Mutating a minibinder against a YbaB/EbfC family protein

The target is a YbaB/EbfC DNA-binding family protein from Actinocatenispora.

Target sequence: MPATTDHERAAGAPPREIDETWIEEAVTHYRQLERRRAELADRVAHADVTIRSGDGLVEIVVGADGAFHDVRIADAALRTLTARDLSRTVLGACQQARTAADWARQKLAEQEFGTEPFGPRG

Starting binder sequence: NLEQRIASLLRIQKPLIIALMALLEARKRARRRGGPPSEPEEIEAEMQHYARMFEATQAEMDKLIA

The predicted pose of the binder on its target:
């Protein structure tokens, strides 16, 4: 009967013969984790978050990976805001977009690998 | 980040699996043909070496994904 836990054994367990079954289990674990890593990377790369400024005049689309995909500035913002108010609105929206992207990435990682808020981190 | 750390560990594991598969084939050939069993102890030592390295990366990965 094959042992299904030899790659998860605690330290101090007796050595097991390294045979075809051992290697097949190692390959299976490797493939499973690589697929899950690739799926997470793909979901992060394709997850978009849209952020609008409080006045609705600036809209930013950012990916969960932090990439800025689009910035939309309403004509009204260009006509009515001072240069200082326009720049503050844009920079504020960018900061909000970065924060939202970080939250989206954390949520996706939790969905794929379970809780990360208090667990080990890199 | 977590994805990058998992990717790094998987990058280490792939060559270990390849080496283990080659060593398993070498052991099979030495045992089945009755050819010189020269260094069956060395084949086993190499297999244990790479298996320990694989298990260490797996333990680190298990800590990352709880």
């Amino acid at each position: 009967m094959p042992a299904t836990t030899d790659h998860e054994r605690a330290a101090g367990a007796p050595p097991r013969e390294i045979d075809e079954t051992w290697i097949e289990e190692a390959v299976t674990h490797y493939r499973q984790l690589e697929r899950r890593r690739a799926e997470l990377a793909d979901r992060v790369a394709h997850a978009d978050v849209t952020i609008r400024s409080g006045d609705g005049l600036v809209e930013i689309v950012v990916g969960a990976d932090g990439a800025f995909h689009d910035v939309r500035i309403a004509d009204a913002a260009l006509r009515t805001l001072t240069a200082r108010d326009l720049s503050r609105t844009v920079l504020g929206a960018c900061q909000q977009a970065r924060t939202a992207a970080d939250w989206a990435r954390q949520k996706l990682a939790e969905q794929e690998f379970g809780t990360e808020p208090f667990g080990p981190r890199g | 980040n977590l994805e990058q750390r998992i990717a790094s560990l998987l990058r280490i594991q792939k060559p270990l699996i390849i080496a283990l598969m080659a060593l398993l084939e070498a052991r099979k050939r030495a045992r089945r043909r009755g050819g010189p069993p020269s260094e069956p102890e060395e084949i086993e030592a190499e297999m244990q070496h790479y298996a320990r390295m694989f298990e260490a990366t797996q333990a680190e990965m298990d800590k990352l994904i709880a």

Every structure and every effect on binding described here is a computed prediction, not a measurement.

The first design makes the mutation Leu24Glu in the binder's first helix, where the leucine rests against the target's Asp19, Glu20 and Ile23. Predicted affinity falls, and the starting sequence remains the incumbent, the best design so far. The mutant cannot be placed reliably on the target, so its contacts are unknown. A likely problem is that glutamate brings a negative charge up to two acidic target residues while giving up hydrophobic contact with Ile23.

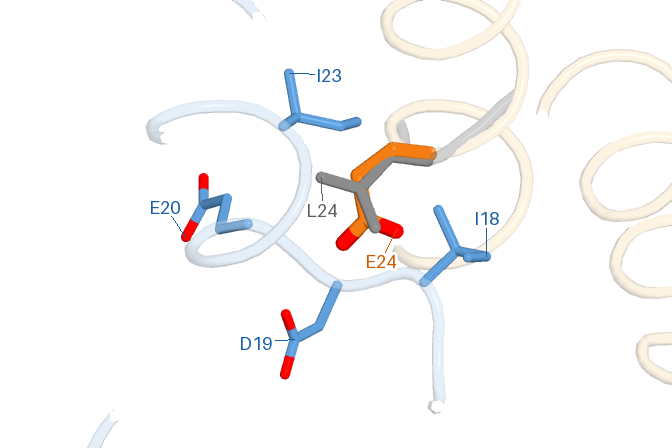
Leu24Glu, laid onto the earlier pose beside target Ile18, Asp19, Glu20 and Ile23, with the old side chain gray, the new one orange and the target's residues blue. Here and below, any dashes link polar atoms that lie close in one sampled model; the text follows the consensus of the predictions, so the two can differ.

Met61Leu changes a residue in the binder's second helix that touches the target's Leu33. It is predicted to boost binding greatly, and this design becomes the incumbent. Leucine keeps the same partner, binder Ile65 now reaches Leu33 too, and binder Gln48 gains a hydrogen bond to the backbone of target Arg16. Leucine is branched and less flexible than methionine, so it may form a firmer hydrophobic cluster around Leu33.

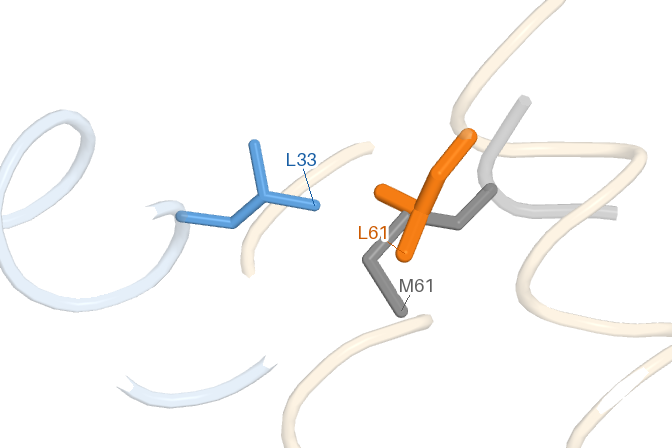
Met61Leu with target Leu33.

Lys14Arg alters a first-helix residue that lies against the target's Tyr30. Predicted affinity is essentially unchanged, and the lysine stays. Arginine meets the same tyrosine, while elsewhere binder Phe54 touches target His7 and binder Glu55 pairs with target Arg9, to no net benefit. Both side chains are long, flexible and positive, which probably lets either lie along the aromatic ring.

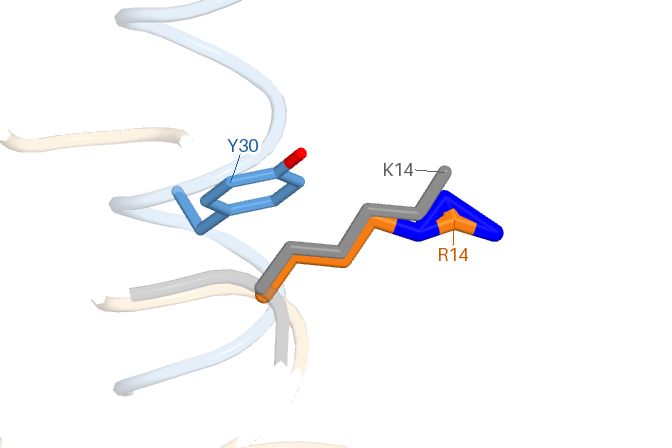
Lys14Arg with target Tyr30.

The next design combines Ala7Asp + Ile17Leu + Ala22Asp + Pro40Ile. In the first helix, Ala7 grazes the target's Arg37 and Ile17 sits against its Val27 and Tyr30, while binder Ala22 and second-helix Pro40 have no lasting partners on the target. Predicted affinity rises, and all four mutations are carried forward. Asp7 lies against Arg37, Leu17 adds target Ala26 to its contacts, and Asp22 and Ile40 stay out of the interface. Binder Glu3 moves its salt bridge from Arg37 to target Arg105, and binder Ile6 loses Arg37. An acid beside an arginine and a better-fitting leucine are both plausible contributors, but no single mutation can be credited.

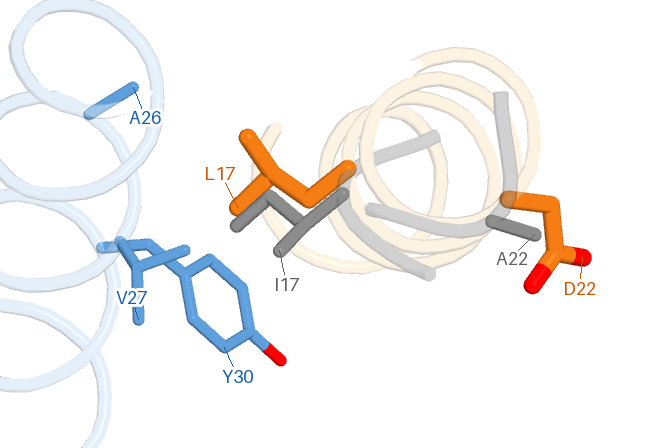
Ile17Leu and Ala22Asp, with target Ala26, Val27 and Tyr30.

Glu55Leu replaces a second-helix glutamate that leans on the target's Trp22. The mutation is predicted to be harmless but no help, and is not kept. Leucine touches target Ala13 and Pro14 as well as Trp22, and binder Arg27 and Arg31 form salt bridges with target Glu17. However, binder Leu20 and Phe54 lose their hold on Trp22, so the gains and losses may simply cancel.

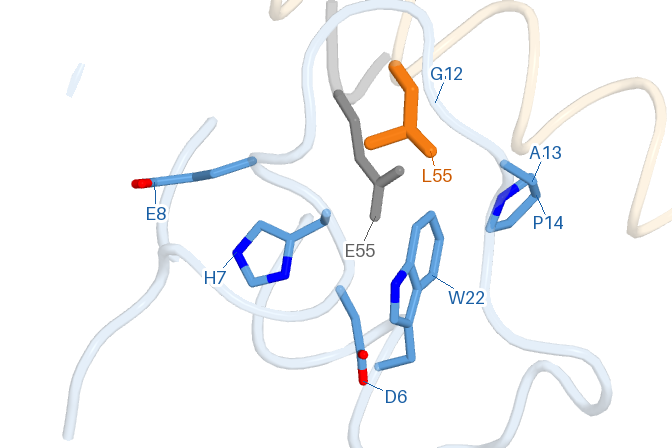
Glu55Leu with target Asp6, His7, Glu8, Gly12, Ala13, Pro14 and Trp22.

Ile65Met falls in the binder's C-terminal loop, where isoleucine contacts the target's Leu33 and Phe113. Predicted affinity holds steady, so the incumbent stands. Methionine keeps both partners, and binder Glu3 regains contact with target Arg37. This spot seems to accept either hydrophobic shape, provided the side chain spans the two target residues.

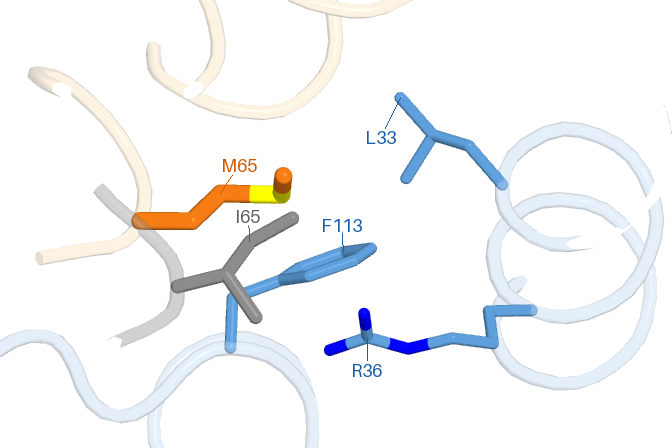
Ile65Met with target Leu33, Arg36 and Phe113.

Leu24Arg returns to the binder leucine that meets the target's Asp19, Glu20 and Ile23. There is no appreciable change in predicted binding, and leucine is retained. Arginine forms a salt bridge with Glu20 and still touches Ile23, although it loses Asp19 and binder Leu20 slips off Ile23. Set beside Leu24Glu, this suggests that the sign of the charge matters: the acidic patch tolerates a long positive side chain but disfavors a negative one.

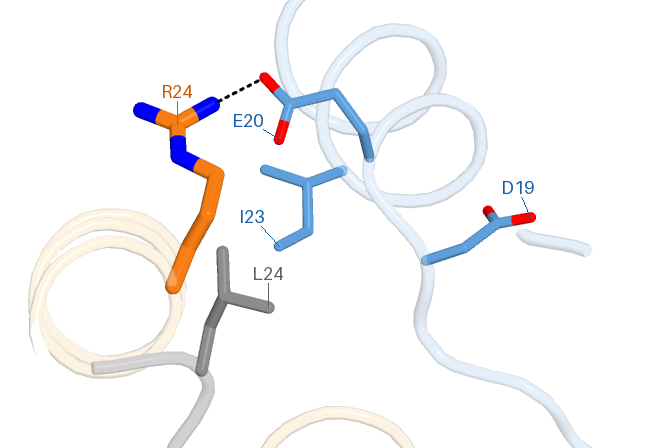
Leu24Arg with target Asp19, Glu20 and Ile23.

Leu64Ile changes a residue at the end of the binder's second helix that only brushes the target's Phe113. This is predicted to be helpful, and the design takes over as incumbent. Isoleucine itself makes just glancing contact with Phe113 and target Glu116. The clearer changes are elsewhere: binder Ile6 gains target Leu33 and Arg37, binder Glu3 gains Arg37, and binder Gln58 lets go of target His29. The effect may be indirect, with the new shape adjusting how the neighboring first helix sits.

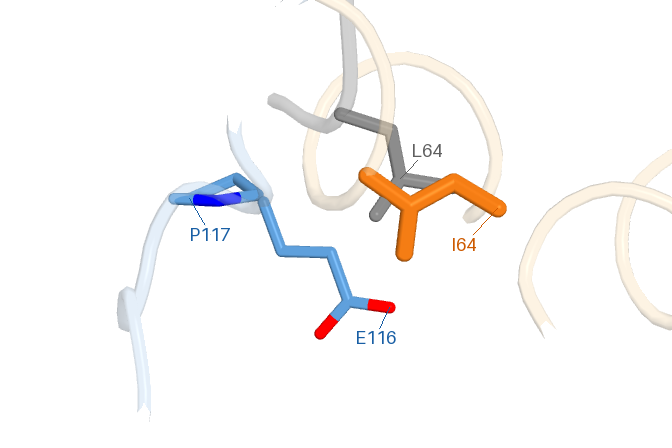
Leu64Ile with target Glu116 and Pro117.

With Lys14Tyr, an aromatic ring replaces the binder lysine lying on the target's Tyr30. Predicted affinity falls, and the mutation is dropped. The new tyrosine still touches Tyr30 and binder Gln58 recovers target His29, but binder Leu2 loses target Phe113 and binder Glu3 draws back from target Arg37 and Arg105. Perhaps the rigid ring cannot adapt as lysine and arginine do, and so nudges the start of the helix out of place.

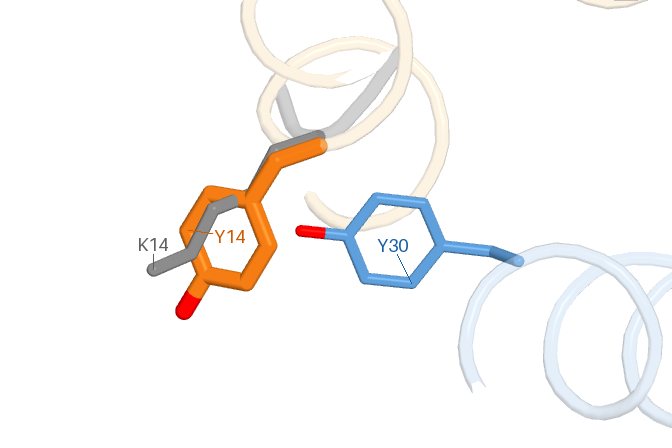
Lys14Tyr with target Tyr30.

Glu3Phe acts near the start of the first helix, where glutamate touches the target's Arg37, Leu40 and Arg105 and forms a salt bridge with Arg105. The substitution is predicted to diminish binding, so glutamate stays. Phenylalanine keeps those neighbors and adds target Ala41, but it cannot form the salt bridge. Binder Leu2 also trades target Phe113 for Glu110, and binder Ile6 loses target Leu33 and Arg37. The extra hydrophobic surface apparently cannot repay the lost charge pairing and the disturbance nearby.

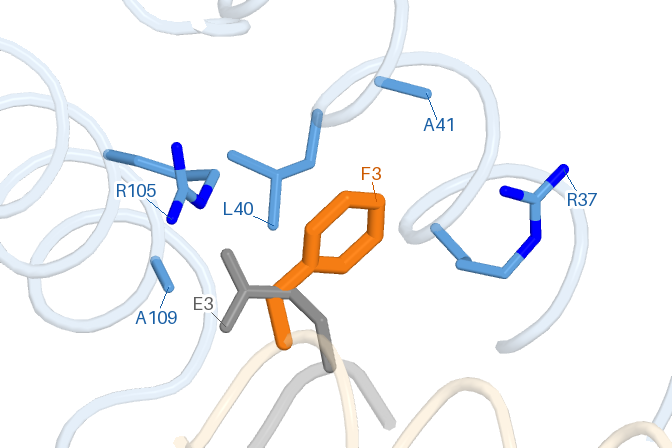
Glu3Phe with target Arg37, Leu40, Ala41, Arg105 and Ala109.

Asn1Ser + Leu2Lys + Lys63Glu + Ile65Val alters both ends of the binder. Asn1 and Lys63 only skim the target's Arg105 and Pro117, respectively, whereas Leu2 contacts its Ala109 and Phe113, and Ile65 its Leu33 and Phe113. Together the mutations are predicted to be harmful, and none is kept. Ser1 remains marginal and Glu63 has no regular partner. Lys2 exchanges its hydrophobic contacts for a hydrogen bond to the backbone of target Gly114, and the shorter Val65 reaches only Phe113. Binder Ile6 loses Leu33, and binder Ala66 loses its backbone hydrogen bond with Phe113. Thinner hydrophobic cover on this patch is a reasonable explanation, though the individual effects cannot be separated.

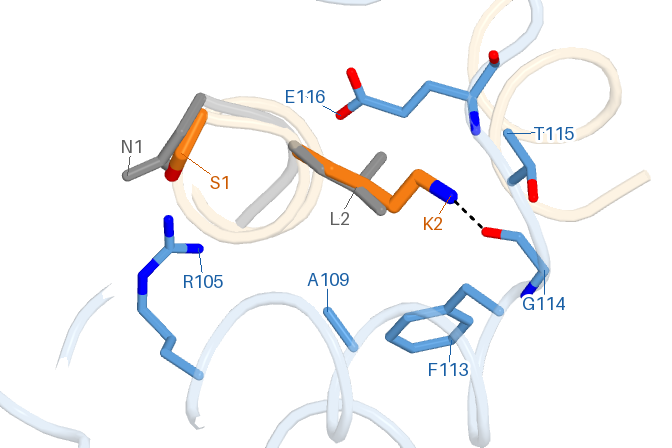
Leu2Lys and Asn1Ser, with target Arg105, Ala109, Phe113, Gly114, Thr115 and Glu116.

Asp62Gly removes a second-helix side chain that has no persistent contact with the target. Predicted affinity stays level, and the incumbent is unchanged. Glycine likewise finds no partner, although binder Glu3 gains a salt bridge with target Arg37 and binder Leu10 touches target Glu34. Glycine tends to destabilize helices, but any such cost does not show here.

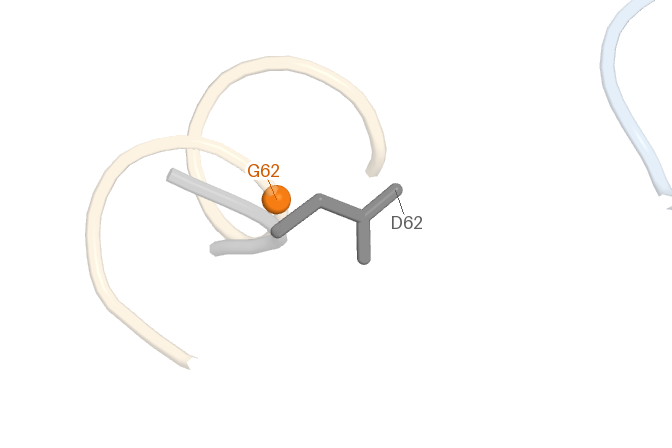
Asp62Gly, with no target residue near enough to be drawn.

Another design joins Gln13Leu + Lys14Met + Glu55Phe + Ile64Leu. Binder Gln13 and Lys14 both lie on the target's Tyr30, Glu55 meets its Trp22, and Ile64 lightly touches its Phe113 and Glu116. Predicted affinity falls sharply, and the whole set is discarded. The binder shifts on the target. Leu13 keeps Tyr30, Met14 spreads across target Val27, Tyr30 and Arg31, Phe55 covers target Pro14, Ile18 and Trp22, and Leu64 grazes target Thr115. Meanwhile binder Ile6, Leu20 and Gln48 lose target Leu33, Ile23 and Ile18, respectively. Undoing Leu64Ile probably contributes, and the new hydrophobic groups may pull the binder into a poorer fit, but their shares are unknown.

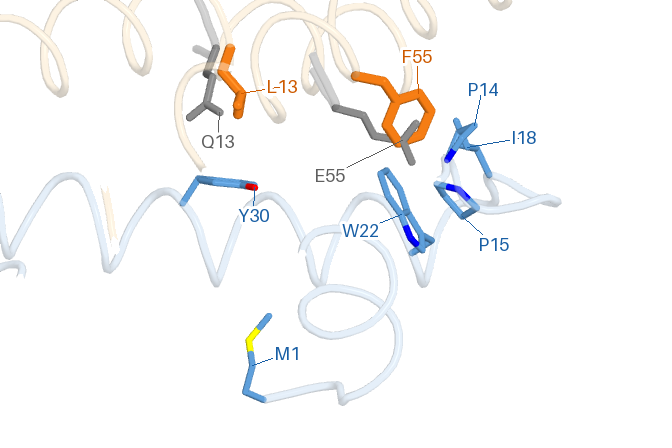
Glu55Phe and Gln13Leu, with target Met1, Pro14, Pro15, Ile18, Trp22 and Tyr30.

Glu55Tyr again changes the binder glutamate beside the target's Trp22. Its predicted effect on binding is negligible, and it is not adopted. Tyrosine both rests on Trp22 and hydrogen-bonds to it, while binder Met21 gains target Ile23 and binder Gln48 loses target Ile18. With glutamate, leucine and tyrosine performing alike, this position appears permissive, which makes Glu55Phe a less likely sole cause of the preceding drop.

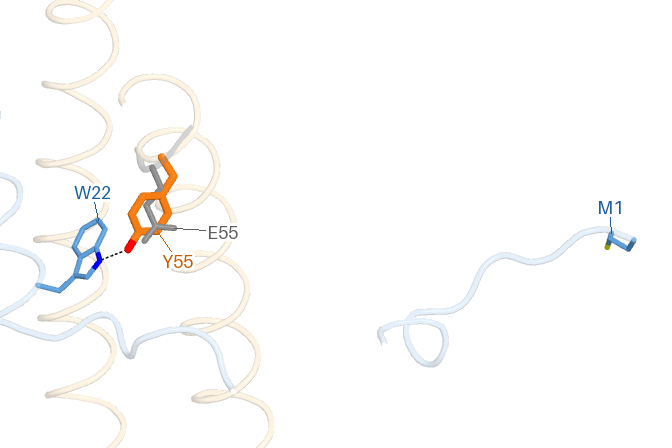
Glu55Tyr with target Met1 and Trp22.

Arg52Lys swaps a second-helix residue that does not consistently reach the target. Predicted binding is much as before, so arginine remains. Lysine also stays clear, and the only new contact is a distant one between binder Glu3 and target Ala109. Conserving the charge outside the interface would be expected to matter little.

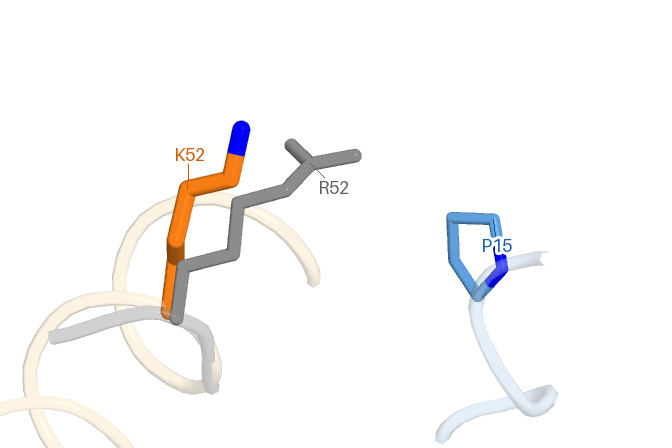
Arg52Lys with target Pro15.

Ile6Glu replaces the first-helix isoleucine that nestles among the target's Leu33, Arg37 and Phe113. It is predicted to diminish binding severely and is rejected. Glutamate forms a salt bridge with Arg37 but abandons Leu33 and Phe113. Binder Leu2 also loses Phe113, binder Ala66 loses its backbone hydrogen bond there, and binder Glu3 leaves target Leu40. Ile6 seems to anchor a hydrophobic cluster, and a salt bridge is probably poor compensation for putting a charge inside it.

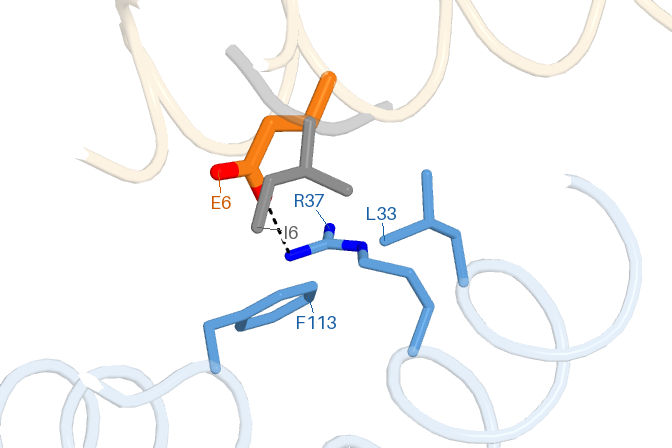
Ile6Glu with target Leu33, Arg37 and Phe113.

The best design overall carries Ala7Asp + Ile17Leu + Ala22Asp + Pro40Ile + Met61Leu + Leu64Ile. Its predicted affinity is far higher than that of the starting binder, and its interface is modelled with confidence.

Final binder sequence: NLEQRIDSLLRIQKPLLIALMDLLEARKRARRRGGPPSEIEEIEAEMQHYARMFEATQAELDKIIA

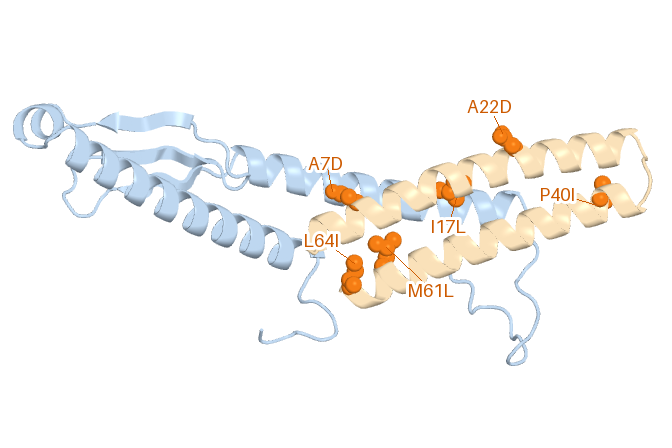
The whole final complex, with the target pale blue, the binder pale orange and the side chains that differ from the start as orange spheres.

For this target, the predictions favor hydrophobic cover over its Leu33 and Phe113, supplied by binder Leu2, Ile6, Leu61 and Ile65. Leucine is strongly preferred to methionine at 61, methionine can serve at 65, and isoleucine is preferred to leucine at neighboring 64. Further along, binder Leu10, Leu17, Leu20, Ala51 and Phe54 cover the surface formed by target Trp22, Ile23, Ala26, Val27 and Tyr30, although none is tested alone. Binder position 14 suits a flexible lysine or arginine against Tyr30.

Around this hydrophobic surface, the predictions favor complementary charges. Binder Glu3 and Asp7 pair with target Arg105 and Arg37, while binder Arg27 and Lys28 pair with target Glu17 and Glu20. Binder position 24 takes leucine or arginine, and positions 52, 55 and 62 tolerate the single substitutions tried. The changes to avoid are glutamate at binder positions 6 and 24, phenylalanine at 3, tyrosine at 14, and combinations that strip hydrophobic contact from the target's Leu33 and Phe113.